The target is the TrkA C-terminal domain-containing protein from Actinomycetes: MGERVAHRVTGRMLDFIEFEDDYAMVKTRAPAEAVGMPLDQSRLRSKYGVTVVGVKRPGEGFSYATADTVINRGDVVILAGRTSEVERVADLT
The starting binder, a nanobody and the first template: QVQLQESGGGLVQPGGSLRLSCAASGFTLNILFQRWYRQAPGEEREFVAFIIIALQHTNYADSVKGRFTISRDNGKNTLYLQMNSLKPEDTAVYFCVAWSLSLGSSWGQGTQVTVSS

The predicted pose of the binder on its target:
């Protein structure tokens, strides 16, 4: 199958999926550096090597993200990237 | 729930091409990635390709690299598999799979591809 639903990093349980090519997704809280701007203006990819691919707003389900998506404080996001980069960002809280 | 309907299968000669489609309906904004699998008679299901919807990250099984291309039209909620340079060993039922965090995998009913002269 090539996917995992739960993963522990630094003592926290994460919803985590690995793909066949050393790529992964993790569910985490919205990184402060990306809050309040369209995703295409965030520095997550250049600084951390990860991309926001899904967003959950309070009271709504997850949906996939677009370049115009603006995340808010309190949103939950899905980050995607190389497994090591994804794990590193999830560890930063 | 997510419902998936594959189409575009059929009979084709070796060296030919087909494009499979997979229309998604229901809670489609909850889908985060999709895959194609295939299954030949008497075989286990085999991974073919995946796409992560929000970015253009794709990958393929080695047996189809360079011949198959996965893509998605997000406006139509439709996943595609362009299959070129088809070979008899590509003969199989092809399944579309969508994955959402809350539901896990949802599978279509499959579409038959037959490559023979």
């Amino acid at each position: 199958m090539g996917e995992r639903v739960a993963h522990r990093v630094t003592g926290r349980m994460l919803d985590f999926i690995e793909f066949e090519d050393d790529y992964a997704m993790v569910k985490t809280r919205a990184p402060a550096e990306a809050v309040g701007m369209p995703l295409d203006q965030s520095r997550l990819r250049s600084k951390y090597g990860v991309t926001v691919v899904g967003v959950k707003r309070p009271g709504e389900g997850f949906s996939y993200a677009t370049a115009d998506t603006v995340i808010n404080r309190g949103d939950v996001v899905i980050l995607a990237g190389r497994t090591s980069e994804v794990e590193r960002v999830a560890d930063l809280t | 729930q997510v419902q998936l309907q594959e189409s575009g299968g059929g009979l084709v000669q070796p060296g030919g091409s087909l494009r499979l489609s997979c229309a998604a309906s229901g809670f489609t904004l909850n889908i985060l990635f999709q895959r194609w699998y295939r299954q030949a008679p008497g075989e286990e299901r085999e991974f073919v390709a995946f796409i992560i919807i929000a970015l253009q990250h794709t990958n393929y099984a080695d047996s189809v690299k360079g011949r198959f291309t996965i893509s998605r039209d997000n406006g139509k909620n439709t996943l595609y598999l362009q299959m070129n340079s088809l070979k008899p060993e590509d003969t199989a039922v092809y399944f579309c799979v969508a994955w959402s965090l809350s539901l896990g995998s949802s599978w279509g009913q499959g579409t038959q591809v037959t490559v023979s002269s």
Every structure, contact and binding outcome below is a computer prediction, not a laboratory measurement; residues are numbered in sequence along each chain.

## Trial 1: positions 54 and 57

Determine whether the A54->S + H57->V variant retains, exceeds, or falls short of the template's predicted binding. Both residues sit in the binder's CDR2. A54 packs against target V53, while H57 hydrogen-bonds to target D21 and rests on Y23.

Result: It falls short, by a plain margin in the predictions, and the template is kept. The variant has no dependable modelled position on the target, so its new contacts are unknown. One likely factor is that valine's side chain cannot hydrogen-bond to D21. The share due to A54->S cannot be separated.

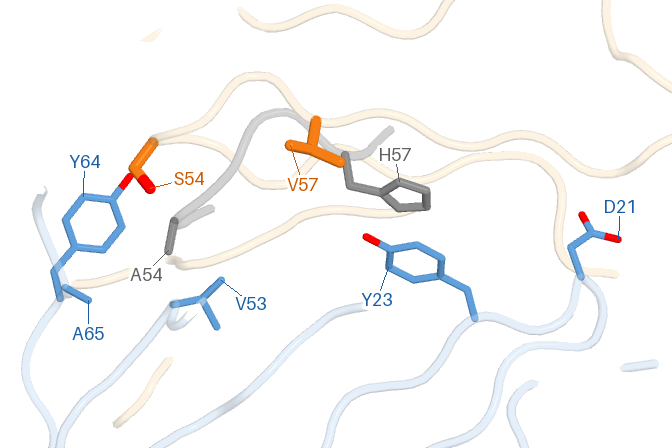
A54->S and H57->V near target residues D21, Y23, V53, Y64 and A65, with the old side chains gray, the new ones orange and the target's residues blue. Dashes in these pictures mark polar contacts in a single prediction; the discussion ignores those that don't recur across predictions.

## Trial 2: positions 32 and 35

Would L32->Y + R35->F be a step backward for this binder? Both residues are in CDR1. L32 packs on target M25 and I78, and R35 forms a salt bridge with target E20.

Result: Yes, predicted binding worsens plainly, and the template does not change. The new contacts cannot be read, because the modelling settles on no trustworthy pose. Phenylalanine carries no charge, so losing the attraction to E20 probably contributes, though L32->Y changes at the same time.

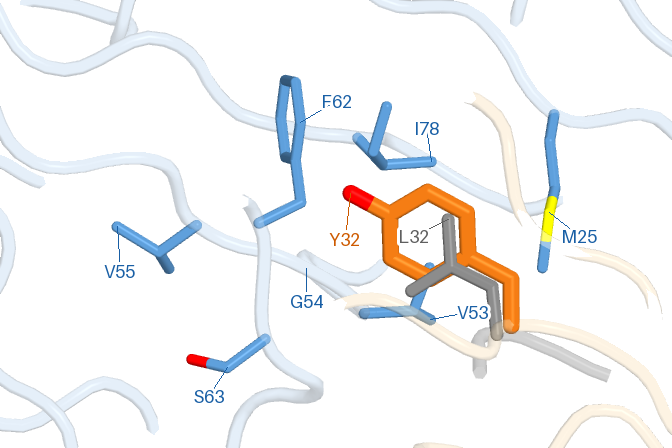
L32->Y laid onto the earlier design's pose, with target residues including M25, V53 and I78.

## Trial 3: positions 31, 32 and 50

Before I put I31->K + L32->I + F50->I on the order sheet, tell me: does it hurt predicted binding to the target? In CDR1, I31 only grazes target Y64 and L32 packs on M25 and I78. In CDR2, F50 packs on F19.

Result: Yes, predicted binding suffers badly, and the template stays. Where the new side chains would land is uncertain. Isoleucine lacks the aromatic ring that F50 sets against F19, which may be part of the cost, but three replacements share this result.

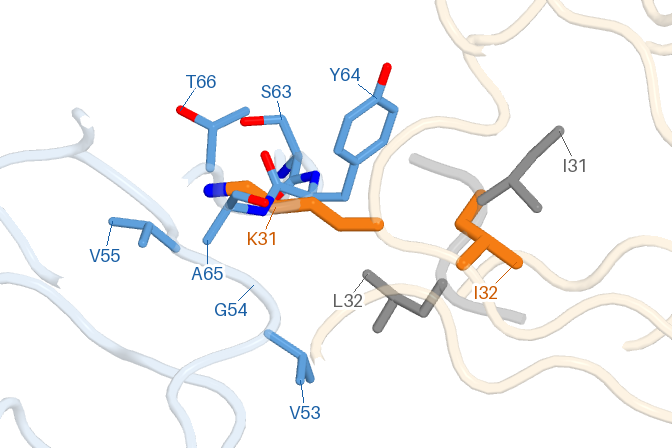
I31->K and L32->I laid onto the earlier design's pose, with target residues including V53, S63 and Y64.

## Trial 4: positions 30 and 57

Evaluate the effect of N30->S + H57->D on the predicted affinity of the binder for the target. N30, in CDR1, lightly touches target G61, F62 and S63. H57, in CDR2, hydrogen-bonds to D21 and packs on Y23.

Result: Predicted affinity decreases plainly, so the template carries on unchanged. No new contacts can be given with confidence. Aspartate would bring a negative charge close to D21, also negative, and repulsion is a plausible reason. The effect of N30->S remains unknown.

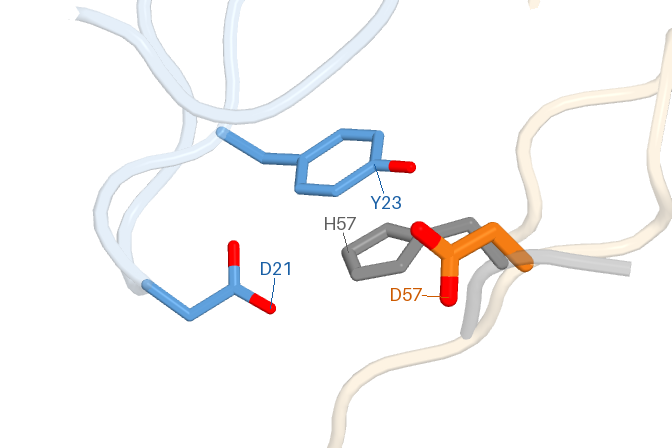
H57->D laid onto the earlier design's pose, beside target residues D21 and Y23.

## Trial 5: positions 102 and 103

Determine whether the S102->E + L103->F variant retains, exceeds, or falls short of the template's predicted binding. Both residues are in CDR3, and neither has a lasting contact with the target.

Result: It exceeds the template plainly in the predictions and becomes the new template, carrying E102 and F103. In the model, E102 brushes target G61 and F62, while F103 still has no lasting contact. Elsewhere, the side chain of N30 gains a hydrogen bond to the backbone of F62. That bond may help, but the contacts do not show which replacement matters.

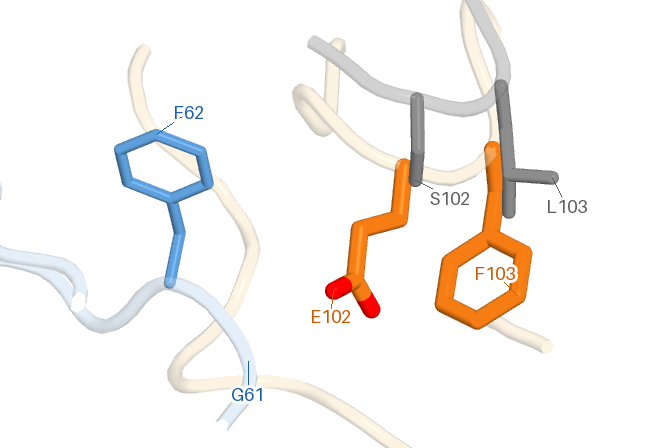
S102->E and L103->F near target residues G61 and F62.

## Trial 6: positions 29 and 57

Would L29->P + H57->L be a step backward for this binder? L29, in CDR1, packs on target S63 and Y64 and shares a backbone-to-backbone hydrogen bond with Y64. H57 hydrogen-bonds to D21 and packs on Y23.

Result: Yes, predicted binding worsens by a large margin, and the template holds. The variant's pose is too uncertain to describe. Proline has no backbone N-H to offer a hydrogen bond, and leucine's side chain cannot form one either, so lost hydrogen bonding is a reasonable suspicion at both positions.

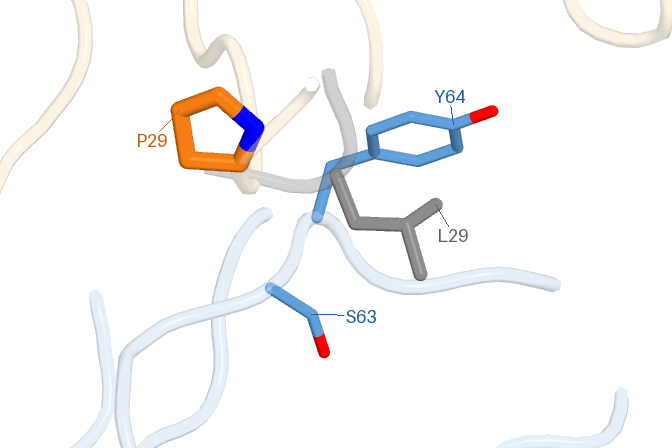
L29->P laid onto the earlier design's pose, near target residues S63 and Y64.

## Trial 7: positions 32 and 35

Before I put L32->I + R35->A on the order sheet, tell me: does it hurt predicted binding to the target? L32 packs on target M25 and I78, and R35 forms its salt bridge with E20.

Result: Yes, predicted binding suffers heavily, and the template is retained. The model leaves the new contacts unresolved. Alanine is small and uncharged, so it cannot replace the salt bridge, which is likely part of the loss. What L32->I adds to it is not isolated.

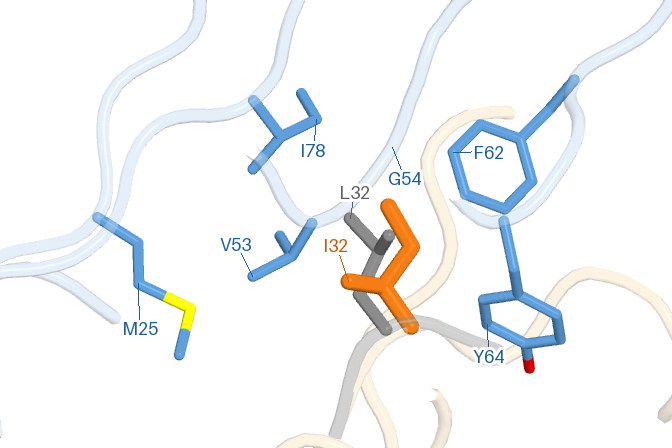
L32->I near target residues including M25, F62, Y64 and I78.

## Trial 8: positions 29, 32 and 33

Evaluate the effect of L29->W + L32->Q + F33->V on the predicted affinity of the binder for the target. All three are in CDR1. L29 packs on target S63 and Y64 and has the backbone hydrogen bond with Y64, L32 packs on M25 and I78, and F33 packs on I17, F19 and M25.

Result: Predicted affinity decreases sharply, and the template remains in place. No reliable contacts can be listed for the variant. Glutamine is polar where L32 meets the greasy side chains of M25 and I78, a probable mismatch, though any of the three replacements could be responsible.

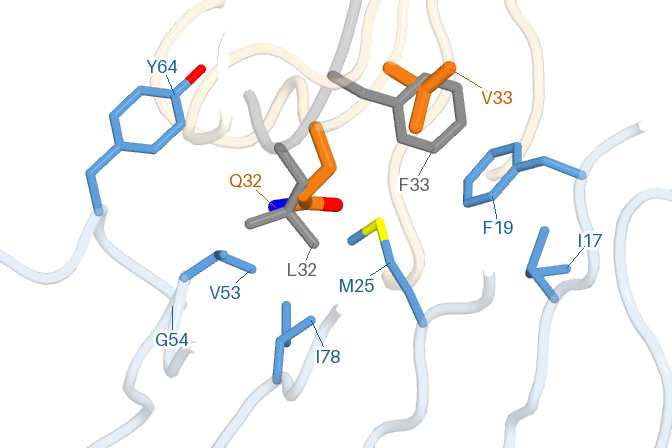
L32->Q and F33->V near target residues including I17, F19, M25 and I78.

## Trial 9: positions 29 and 57

Determine whether the L29->F + H57->N variant retains, exceeds, or falls short of the template's predicted binding. L29 packs on target S63 and Y64 and keeps its backbone hydrogen bond with Y64. H57 hydrogen-bonds to D21 and packs on Y23.

Result: It falls far short in the predictions, leaving the template as it is. The modelled complex is not firm enough to name new contacts. Asparagine can still hydrogen-bond but has no ring to lay against Y23, which may explain some of the drop. L29->F may also contribute.

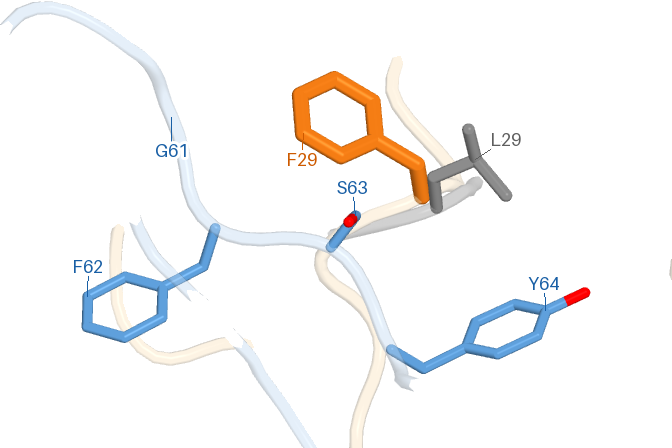
L29->F laid onto the earlier design's pose, near target residues G61, F62, S63 and Y64.

## Trial 10: positions 28, 54 and 57

Would T28->V + A54->V + H57->Q be a step backward for this binder? T28, in CDR1, makes slight contact with target Y64. In CDR2, A54 packs on V53, and H57 hydrogen-bonds to D21 and packs on Y23.

Result: Yes, predicted binding worsens greatly, and the template is not replaced. The new contacts stay unknown for want of a credible pose. Glutamine, though polar, also lacks histidine's ring, a possible reason. Nothing here separates it from the two valines.

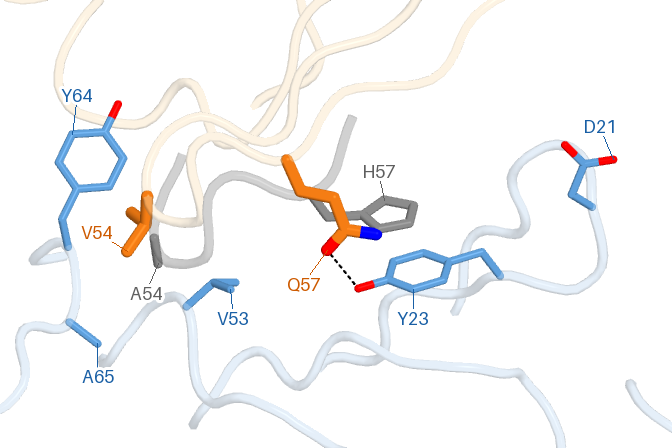
A54->V and H57->Q near target residues D21, Y23, V53, Y64 and A65.

## Trial 11: positions 29, 54 and 59

Before I put L29->I + A54->L + N59->K on the order sheet, tell me: does it hurt predicted binding to the target? L29 packs on target S63 and Y64 and has a backbone hydrogen bond with Y64. A54 packs on V53. N59, also in CDR2, packs on D21 and hydrogen-bonds to it.

Result: Yes, predicted binding suffers plainly, and the template survives. The variant's placement is unclear. Lysine's positive charge might be expected to suit the negative D21, so charge alone does not explain the result, and the available contacts do not either.

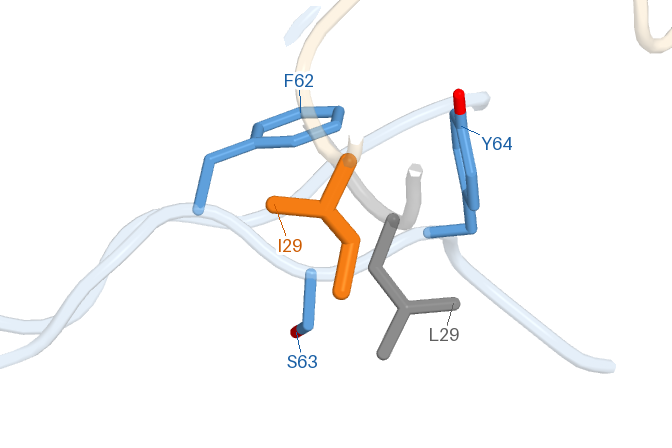
L29->I near target residues F62, S63 and Y64.

## Trial 12: positions 53 and 57

Evaluate the effect of I53->D + H57->I on the predicted affinity of the binder for the target. Both are in CDR2. I53 packs on target Y64, while H57 hydrogen-bonds to D21 and packs on Y23.

Result: Predicted affinity decreases by a large margin, and the template is unaltered. The model does not fix the variant's contacts. Aspartate puts a charge where a greasy side chain had packed against Y64, a likely handicap, but H57->I removes a hydrogen-bonding side chain in the same step.

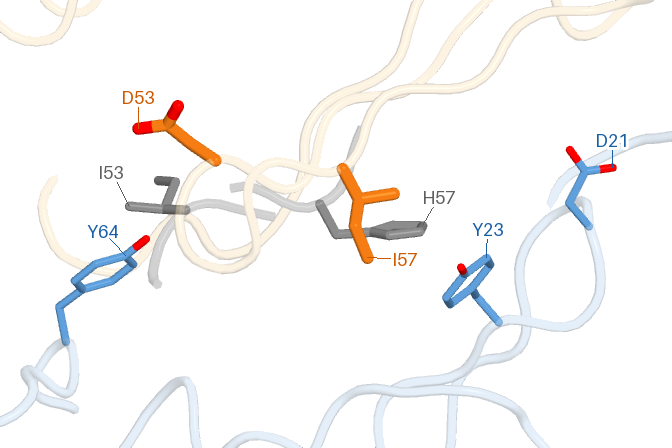
I53->D and H57->I near target residues D21, Y23 and Y64.

## Trial 13: positions 31 and 55

Determine whether the I31->L + L55->W variant retains, exceeds, or falls short of the template's predicted binding. I31, in CDR1, just touches target Y64. L55, in CDR2, packs on Y23, T51 and V53.

Result: It falls far short in the predictions, and the template is still the one to beat. Its contacts cannot be stated with any confidence. Tryptophan is much bulkier than leucine and may crowd this spot, though I31->L is not tested apart from it.

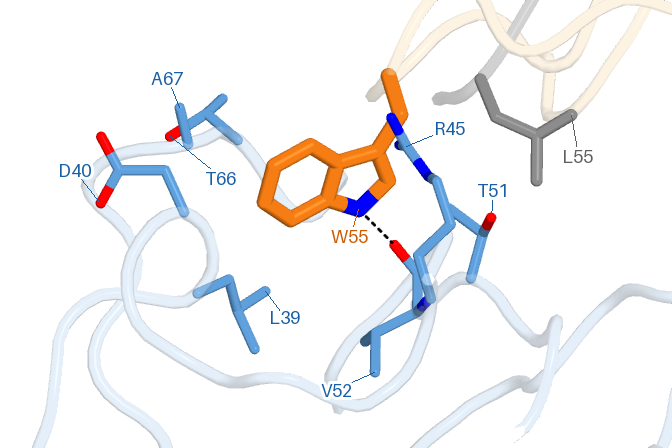
L55->W near target residues including R45, T51, V52 and T66.

## Trial 14: positions 29 and 101

Would L29->D + L101->F be a step backward for this binder? L29 packs on target S63 and Y64 and has a backbone hydrogen bond with Y64. L101, in CDR3, packs on F62.

Result: No, a step forward: predicted binding improves plainly, and the new template adds D29 and F101. D29 keeps a backbone hydrogen bond to Y64 but loses the packing. F101 now packs on K27, K56, F62 and I78. N30 and L32 also pack on F62, while I52 lets go of M25 and I53 of Y64. Phenylalanine's larger, aromatic side chain plausibly helps, but the pair is not tested separately.

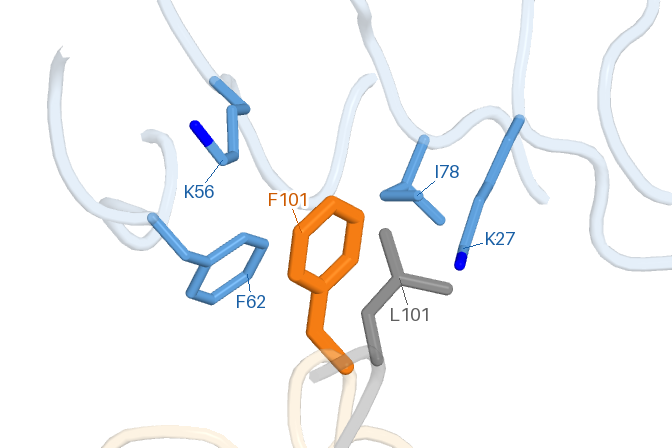
L101->F near target residues K27, K56, F62 and I78.

## Trial 15: positions 33, 54 and 104

Before I put F33->L + A54->V + G104->R on the order sheet, tell me: does it hurt predicted binding to the target? F33, in CDR1, packs on target I17, F19 and M25. A54, in CDR2, packs on V53. G104, in CDR3, has no lasting contact.

Result: No, the predictions say it helps, plainly, and the new template adds L33, V54 and R104. The modelled binder shifts on the target. L33 only skims Y23 and M25, V54 packs on Y64, and R104 still finds no lasting partner. L32 gains packing on V53 but loses F62 and Y64, F47 packs on D21, and R35 forms a salt bridge with D21. That pairing of opposite charges may help; no single replacement can be credited.

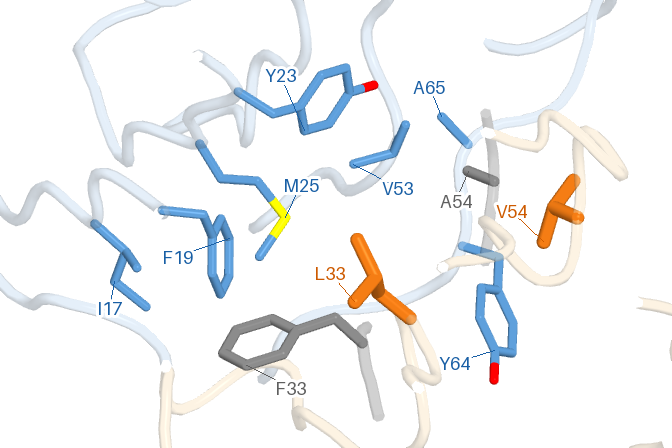
F33->L and A54->V near target residues including F19, M25, V53 and Y64.

## Trial 16: positions 32, 35 and 52

Evaluate the effect of L32->I + R35->Y + I52->W on the predicted affinity of the binder for the target. L32 packs on target M25, V53 and I78. R35 packs on F19 and forms the salt bridge with D21. I52, in CDR2, packs on Y23.

Result: Predicted affinity decreases plainly, and the template stands. This variant does have a modelled pose. I32 packs on M25, Y64 and I78, and W52 moves to M25, V53 and A80. Y35 still packs on F19 but has no salt bridge. Losing that charge pairing is the likeliest reason visible, though the replacements come together.

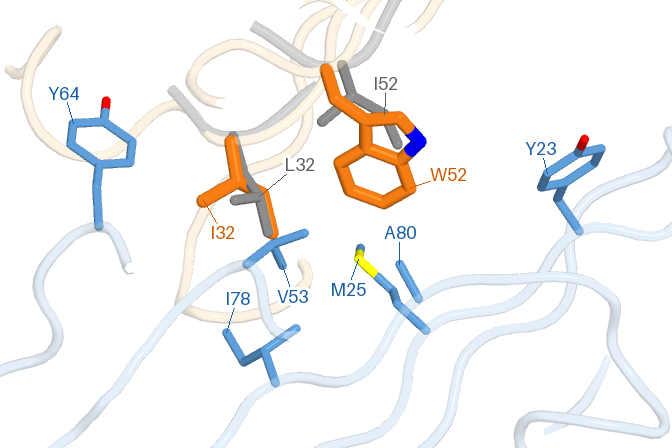
L32->I and I52->W near target residues including Y23, M25, V53 and A80.

## Trial 17: positions 32 and 99

Determine whether the L32->W + W99->M variant retains, exceeds, or falls short of the template's predicted binding. L32 packs on target M25, V53 and I78. W99, in CDR3, packs on I17 and F19.

Result: It falls far short in the predictions, so the template is untouched. W32 keeps L32's partners and adds Y64, while M99 keeps I17 but loses F19. Elsewhere, D29 loses its backbone hydrogen bond to Y64, and R35 trades its salt bridge with D21 for one with E3. These losses fit the decline, but neither replacement can be blamed alone.

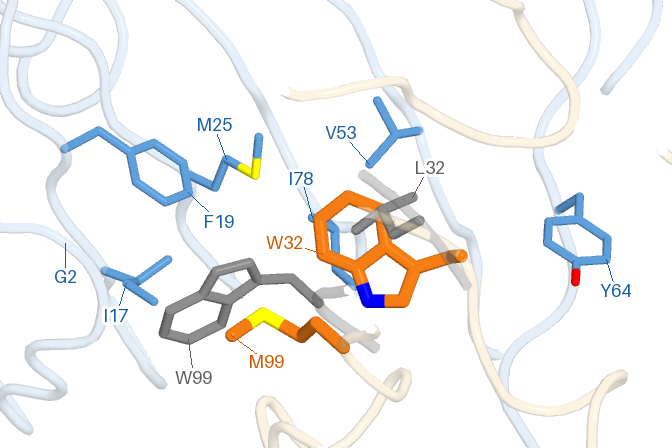
L32->W and W99->M near target residues including I17, F19, M25 and I78.

## Trial 18: positions 31, 32 and 101

Would I31->L + L32->F + F101->L be a step backward for this binder? I31 has a backbone hydrogen bond to target Y64, and L32 packs on M25, V53 and I78. F101 has a backbone hydrogen bond to K27 and packs on F62, S63, Y64 and I78.

Result: Yes, predicted binding worsens plainly, and the template goes forward as before. L31 keeps its backbone bond, and L101 keeps all of F101's partners. F32 exchanges I78 for Y64, and F103 loses its packing on F16. Leucine at 101 offers less bulk and no ring, which may weaken that packing, but the contacts do not settle the matter.

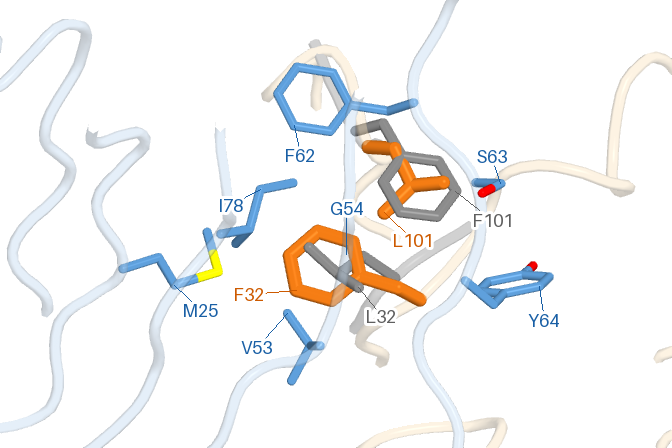
L32->F and F101->L near target residues including M25, F62, Y64 and I78.

## Trial 19: positions 31, 55 and 100

Before I put I31->Y + L55->T + S100->D on the order sheet, tell me: does it hurt predicted binding to the target? I31 has its backbone hydrogen bond to target Y64, L55 packs on T51, and S100, in CDR3, has no lasting contact.

Result: No, it helps, with a plain gain in the predictions, and Y31, T55 and D100 join the template. Y31 keeps the backbone bond, T55 only glances off R45 and T51, and D100 has no lasting contact. L33 now packs on F19 and M25, and V54 on V53, while L32 loses V53. The added packing is a plausible reason, but it cannot be traced to one replacement.

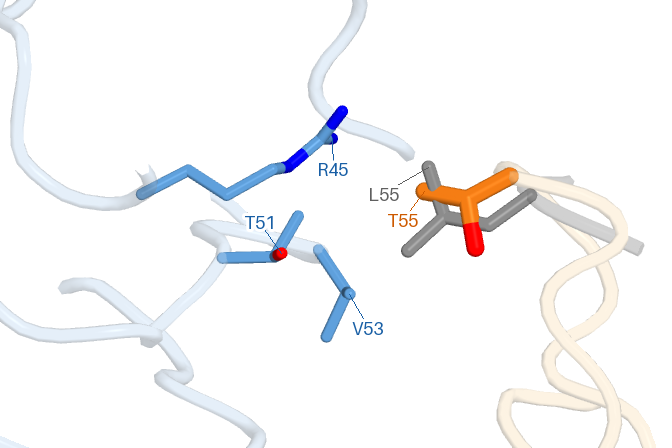
L55->T near target residues R45, T51 and V53.

## The overall best

The template after the last trial is the overall best, with predicted binding far better than the starting design's: QVQLQESGGGLVQPGGSLRLSCAASGFTDNYLLQRWYRQAPGEEREFVAFIIIVTQHTNYADSVKGRFTISRDNGKNTLYLQMNSLKPEDTAVYFCVAWDFEFRSSWGQGTQVTVSS

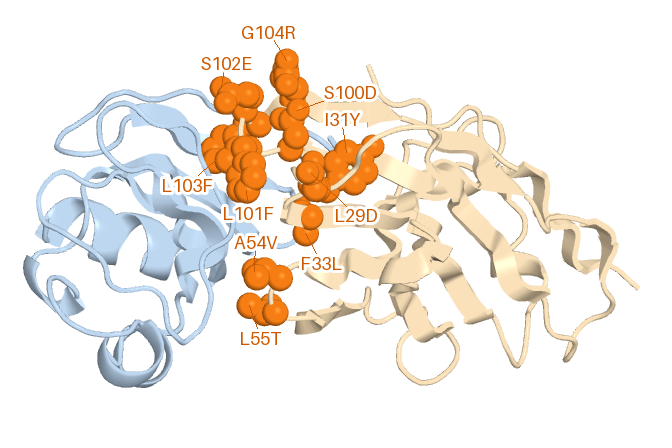
The whole final complex, with the target pale blue, the binder pale orange, and the side chains that differ from the start shown as orange spheres.

## What this target wants from a binder

The predictions favor greasy side chains over the target's patch of I17, F19, M25, V53 and I78. At position 32 they favor leucine: tyrosine, isoleucine, glutamine, tryptophan and phenylalanine all appear in losing combinations, though never alone. Leucine at 33 and valine at 54 belong to the final design, but valine at 54 also appears in a losing combination, so its value may depend on its surroundings.

In CDR3, they favor aromatic residues at 99, 101 and 103. In the final model, W99 packs on E3, I17 and F19, F101 packs around F62 to Y64 and I78, and F103 covers a stretch from D15 to I17 and from M25 to K27, plus I78.

At position 35, keep arginine. It faces the acidic E20 at first and D21 in the final model, and every variant without its positive charge is predicted to be worse.

At positions 29 and 31, the backbone hydrogen bonds to Y64 matter more consistently than any one side chain. Aspartate and tyrosine sit there in the final design, but each arrived with other replacements.

Be wary of replacing H57: valine, aspartate, leucine, asparagine, glutamine and isoleucine all lose, always in company. Its contacts with D21 and Y23 belong to the earlier pose and are absent from the final one, so that caution is less certain now. Avoid, too, a negative charge at 53 and tryptophan at 55, both from single combined trials. The gains that came with E102, R104 and D100 are not explained by lasting contacts, so they make weak general rules.